The target is a bacterial blue (type 1) copper domain-containing protein, possibly a single domain of it.

Target sequence: MDGRIHVLDLSEPLPHDQAFYNEQADSQRNELLSDARNDVHAAHAPPNSSHGVTAGAGEVTANAGGSRTVSALRFSHGSIKISAGQTVEWDNQDPVTPHTITFGPEPPDLVDPSPDVTVDPDGARHAIIDSTSDSTHSGFIVAAPQERLGLPQAPLGVTRFRVTFPNAGTFPYICALHDDLGMTGTVIVHH

Starting minibinder sequence: EDLDYSTIIYVFRDSDGTVEKVIVTVARDKFAVEIEDNVNISTEEEAAEVIADSKELAKEILEQ

In silico complex, binder last:
């Protein structure tokens, strides 16, 4: 049993009255579960032609008494298969929680991308991984702006990371912020 | 139920003891759910209720 309880101030475990939380929790559960399943379906592109991975998903609820965020911390497809020379693109669907895509050792500063990372004309970050001994780090990847009304939004940060894999191999990666929670993935590259 | 869950709880208080933020993270396999509540709570009973609600919601999401 993992017990990473950080004692900044102990406020548990008091007896509680459960009566008044059910209504709020039910509504948020239904919305988040629908969003999480949609993210899985969106990442479930045909084999060998799918180049997209969703890095996290989530929702924010604000009210007069405060706010709540719910974050699904996973790569939607834990494993993706491509051909040598193809590119995988990660995008973050969590409106609050940033993620990283990190191959190899974690850099000392997680916010900024590693020096090898370039920026594509559309603003996405882009790296090339030639072999399993190469490393790269996306820096923080944030969510796309809310675009429900079809309006493009000014970039608030980098929302997408791309990696081109010229050579075959198996390339594990992590979210450096959440790897201890199991947020990891693999790119499998065939000849 | 509680099979293979990992739970992390952070509680943030101001100098008066008021709880201003609660973060509950529940993980299983390669999936974790993190719930962050920005609040203003002065009783320990109410804080415990937020923690319990967040754990329950996170587990339900993980199990779906």

All structures and binding effects described here are computed rather than measured, and may be mistaken.

The first mutant, E45->S/E46->Y, replaces two glutamates in the binder's helix, neither in steady contact with the target. Predicted binding is greatly weakened relative to the starting design, which is kept. The mutant has no reliable docked position. Lost contacts cannot explain this, although serine's lower helix propensity might contribute.

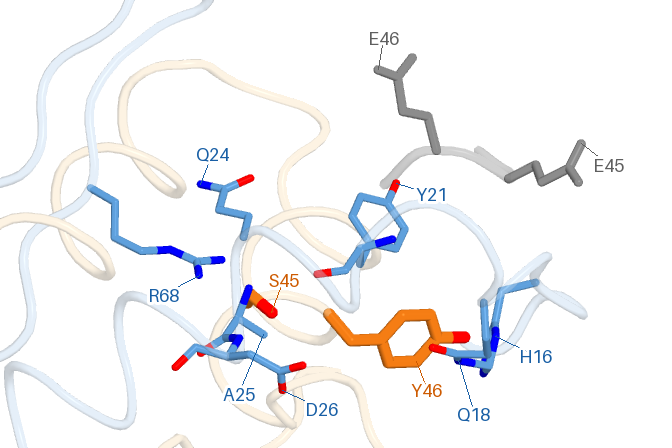
E45->S/E46->Y laid onto the earlier pose near target Y21, Q24 and R68, with old side chains gray, new ones orange and target residues blue. Throughout, dashed lines are the polar contacts of just the one model drawn; only those that persist from model to model count as bonds in the text.

In D29->W/E34->S, the binder's loop residue D29 only grazes target L181 and G182, while E34, on its third strand, makes a backbone hydrogen bond with target S71. Relative to the starting design, these swaps make the predicted interaction weaker, and they are dropped. The binder shifts, but both positions keep the same contacts, leaving the cause unclear.

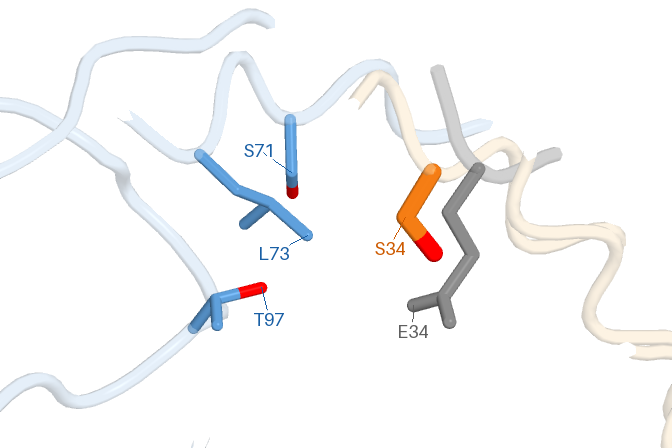
E34->S beside target S71, L73 and T97.

E34->K/E36->Q alters two third-strand residues whose backbones pair with target S71 and T69, respectively. In this binder, the pair is expected to reduce binding sharply, so the starting design stays. No dependable complex emerges. Both new residues could in principle make the same backbone bonds, so side chains probably matter here too.

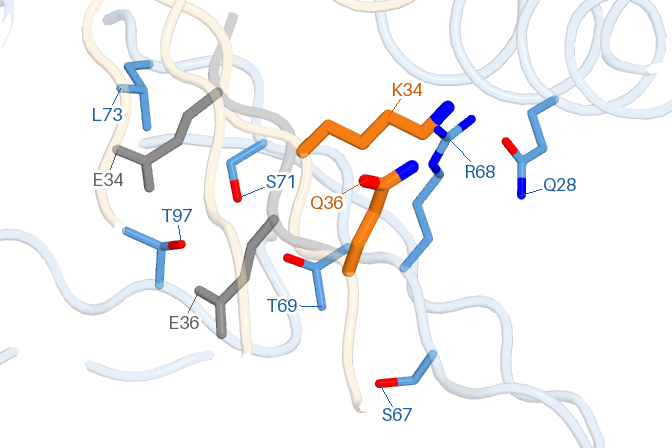
E34->K/E36->Q laid onto the earlier pose, with target T69, S71 and T97.

A32->E/E36->R changes the partner of target T69 again, along with binder A32, which pairs with the backbone of target L73 and rests against L73 and L181. The prediction is far worse, and both swaps are discarded. The binder's placement becomes uncertain. A carboxylate between two leucines is plausibly costly, though the arginine may share responsibility.

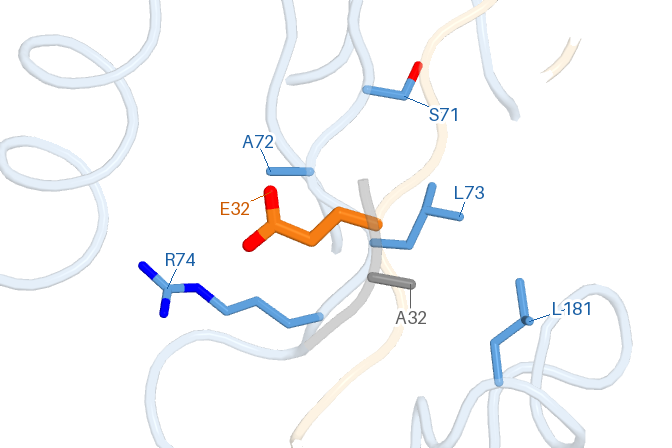
A32->E laid onto the earlier pose, near target L73 and L181.

E34->I/A48->T/I61->L combines the partner of target S71 with two binder helix positions: A48 has no lasting contact, and I61 brushes target L33 and V70. Computed binding is weakened, leaving the starting design in place. Binder I34 adds packing on target L73, and L61 reaches target V40. However, the binder moves, losing A27's packing on target L181, D37's on target R68, and E60's salt bridge to target R29. These losses may outweigh the gains.

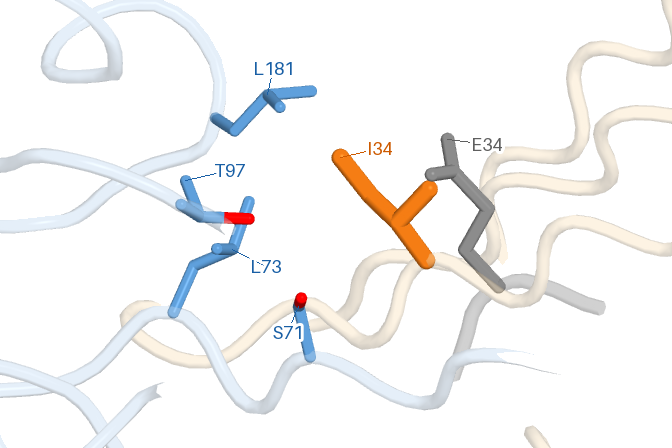
E34->I with target S71, L73 and T97.

E36->I/N38->D/E49->A involves binder E36, paired with target T69; N38, which bonds to target S67 through the backbone and a further hydrogen bond; and E49, a helix residue without steady contact. Together the swaps make the modelled interaction much weaker, and none is kept. No trustworthy arrangement is found. Losing the asparagine's side-chain hydrogen-bond donor is one possible cause among the three changes.

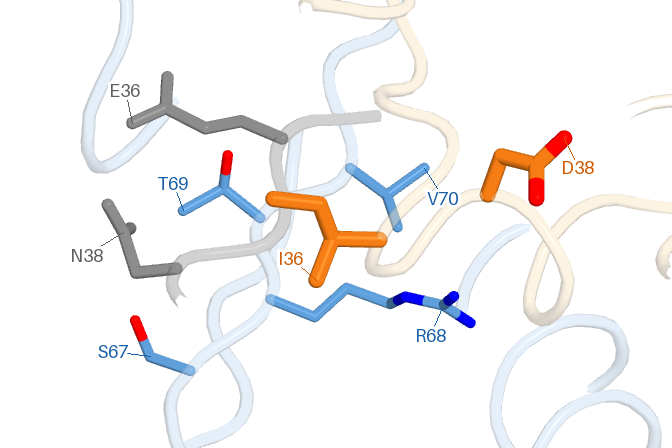
E36->I/N38->D laid onto the earlier pose, along target S67, R68 and T69.

K30->D reverses the charge of a binder loop residue that lightly touches target L73, R74, G182 and T184. The swap boosts predicted binding, and this mutant becomes the best design so far. D30 merely skims target L181 and G182, but the binder resettles, bringing L57 against target R68 while A27 eases off target L181. Removing a positive charge near target R74 may help, as may the new seating.

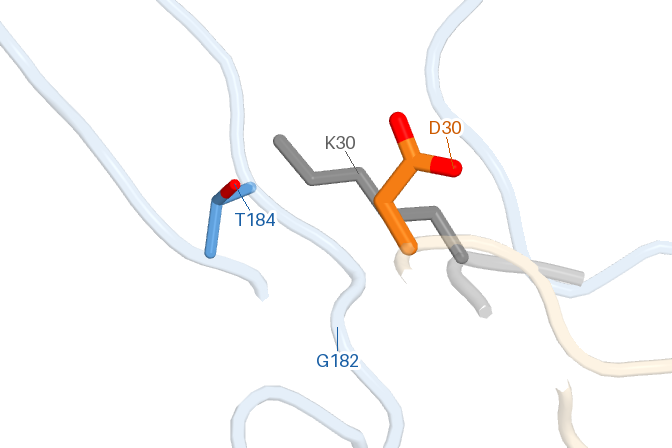
K30->D near target G182 and T184.

A27->E lengthens a second-strand residue that now just reaches target L181. The computed result is worse, so alanine stays. E27 packs on that leucine, and in the shifted complex binder E56 forms a salt bridge with target R29. Binder I61 trades target L33 for V40, and L57 leaves target R29. The disturbed helix packing, or repulsion from nearby target D180, could explain the loss.

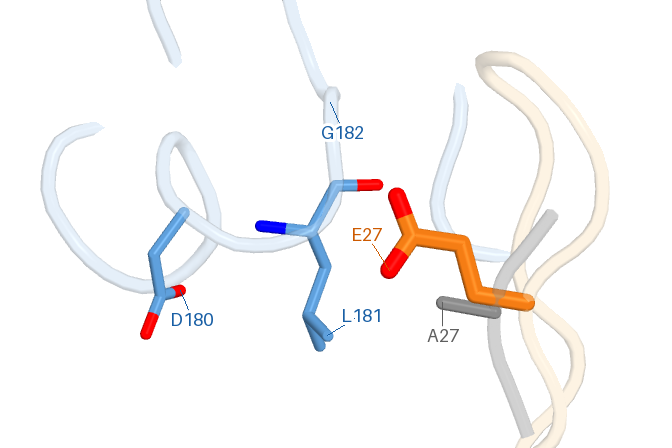
A27->E with target D180, L181 and G182.

A32->L enlarges only the binder alanine lying against target L73 and L181. Predicted binding is greatly weakened relative to the best design so far, and the swap is dropped. L32 retains the backbone bond and both packing partners, while binder F31 gains target H44 and E34 gains target L73. These contacts do not explain the decline, but the site may comfortably fit only a small side chain.

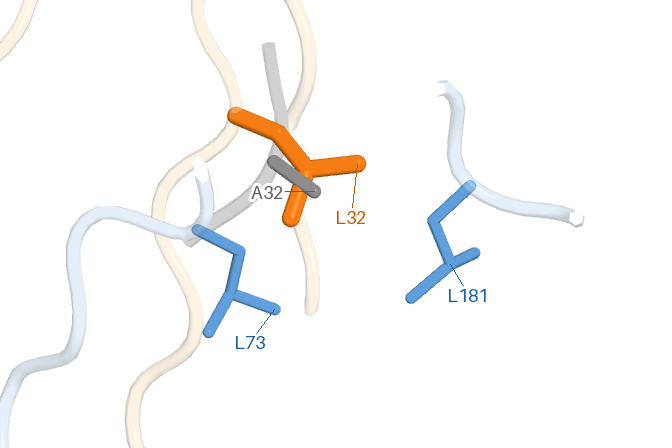
A32->L against target L73 and L181.

E34->K/E36->T returns to the binder residues paired with target S71 and T69. The swaps make the predicted interaction stronger, and both join D30 in the best design so far. As the binder adjusts, both backbone pairings survive, and K34 packs on target S71, L73 and T97 and hydrogen-bonds to T97. These additions may help, as may threonine's preference for strands. Yet K34 fared badly alongside Q36, before D30 was introduced, so its value seems to depend on context.

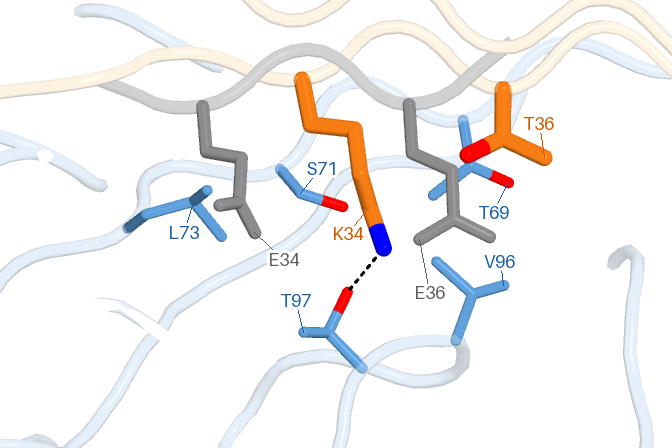
E34->K/E36->T with target T69, S71, L73 and T97.

In V39->A/E60->Q, binder loop residue V39 grazes target G65. E60, in the helix, forms a salt bridge with target R29, packs on L33 and makes a backbone hydrogen bond with R37. The pair does not appreciably alter predicted binding and is not adopted. A39 stays peripheral, while Q60 keeps the same partners with a hydrogen bond replacing the salt bridge, and a shift brings binder D53 against target R29. The charge at binder position 60 therefore seems dispensable.

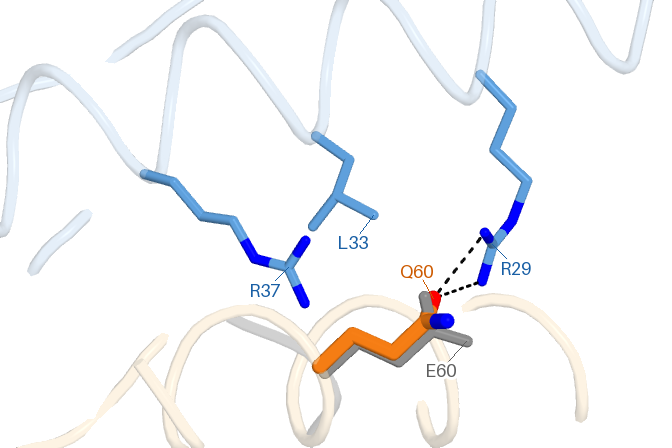
E60->Q with target R29, L33 and R37.

A27->Q/E45->A/E56->R changes three binder residues with little contact: A27 brushes target L181, E45 has no steady partner, and E56 brushes target R29. The prediction is better, and all three enter the best design so far. In the shifted complex, Q27 packs on target L181 and hydrogen-bonds to its backbone. A45 remains uninvolved, and R56 lies near the like charge of target R29. Glutamine is a plausible contributor, offering glutamate's reach with a hydrogen-bond donor and no charge, but its effect is not isolated.

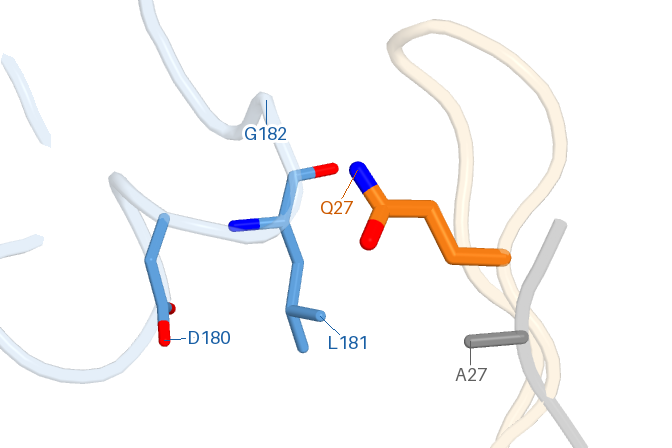
A27->Q with target D180, L181 and G182.

V33->I/S54->A alters a binder strand residue in faint contact with target V70 and S71, and a helix serine hydrogen-bonded to target R68. Computed binding is essentially unchanged, and the swaps are set aside. I33 packs on target A72, but A54 cannot keep the hydrogen bond and binder I61 loses target V70. Gains and losses may cancel.

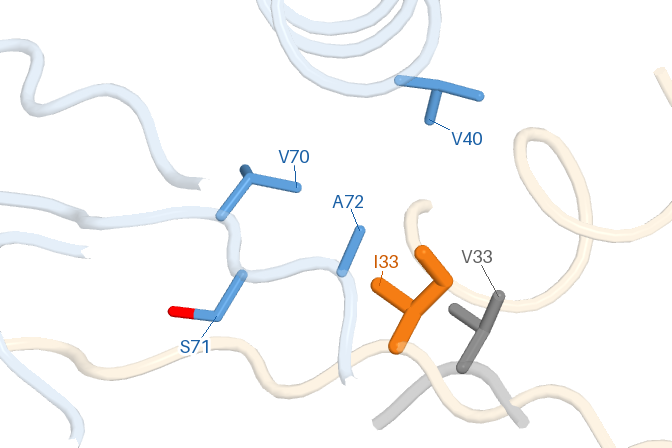
V33->I among target V40, V70, S71 and A72.

V33->A/E60->D shortens that same valine and the binder glutamate resting on target L33. This makes the predicted interaction much weaker, and neither swap is kept. The binder moves: A33 only brushes target S71, D60 has no stable partner, and I61 loses target V70. Since I33 and Q60 appeared in tolerated mutants, lost side-chain length at one or both positions is a likely cause.

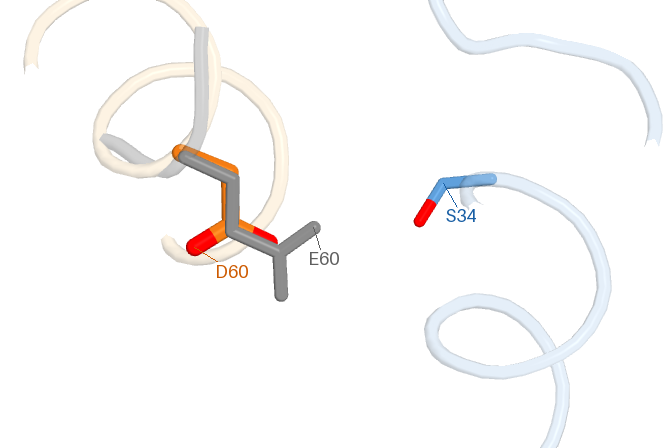
E60->D near target S34, with the old binder laid onto the new pose.

A32->P/E49->K/L57->D affects the binder alanine against target L73 and L181, the non-contacting E49, and helix residue L57, which packs on target L33. The combination is expected to reduce binding and is dropped. P32 keeps its contacts and adds target R74, binder D30 and F31 also gain contacts, and K49 has none. D57 forms salt bridges with target R29 and R68, but binder D53 loses both of its own, and E60 leaves target L33. The bridges are thus merely relocated, while proline may strain the strand.

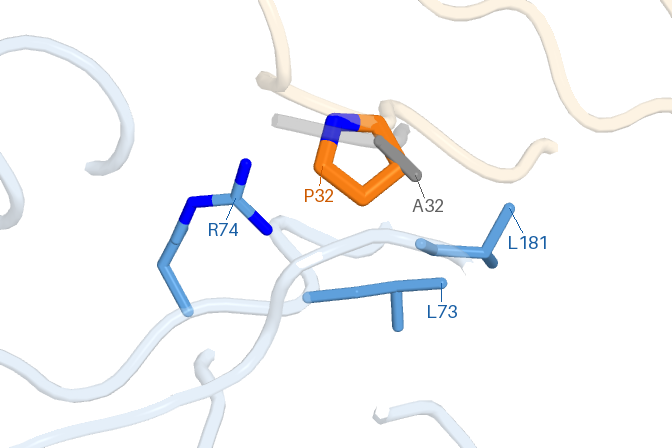
A32->P with target L73, R74 and L181.

D53->N/Q64->F replaces the binder helix aspartate bridging target R29 and R68, and the terminal glutamine that packs on target R37 and H41 and hydrogen-bonds to H41. The predicted outcome is worse, so both original residues stay. N53 still touches R29 and hydrogen-bonds to R68 but forms no salt bridges, while F64 keeps the packing without the hydrogen bond. The binder shifts, with T25 gaining target L181 and D37 losing its packing on target R68. Either polar loss could be responsible.

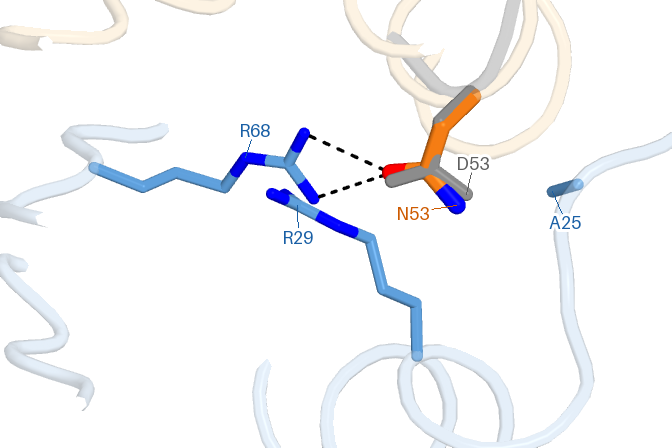
D53->N with target R29 and R68, the old binder laid onto the new pose.

The best design overall carries A27->Q/K30->D/E34->K/E36->T/E45->A/E56->R. It is predicted to bind far better than the starting design, with a confidently modelled interface.

Final sequence: EDLDYSTIIYVFRDSDGTVEKVIVTVQRDDFAVKITDNVNISTEAEAAEVIADSKRLAKEILEQ

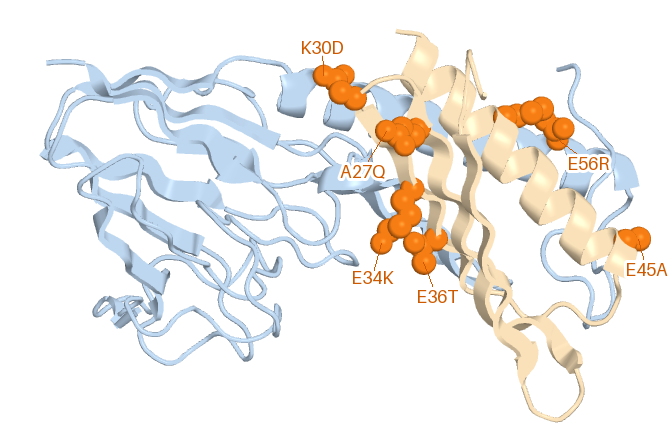
The final complex, with the target pale blue, the binder pale orange and side chains that differ from the start as orange spheres.

The predictions favor a binder strand whose positions 32, 34, 36 and 38 pair with the backbones of target L73, S71, T69 and S67. Alanine is preferred at 32, and lysine at 34, reaching target T97, works together with threonine at 36. Nearby, they favor aspartate over lysine at binder position 30 and, in combination with other swaps, a neutral glutamine at 27 against target L181.

The favored design also meets target R68 with acidic D37 and D53, the latter bridging to target R29 as well. Its hydrophobic F31, I35, L57 and I61 cover target L33, A36, V40, V70 and A72, supported by a long side chain at binder position 60 and by Q64 bonding to target H41. The predictions argue against bulk at binder position 32, glutamate at 27, shortening 33 and 60 together, and giving up the polar groups of 53 and 64 together. Extra contacts alone do not reliably improve predicted binding to this target.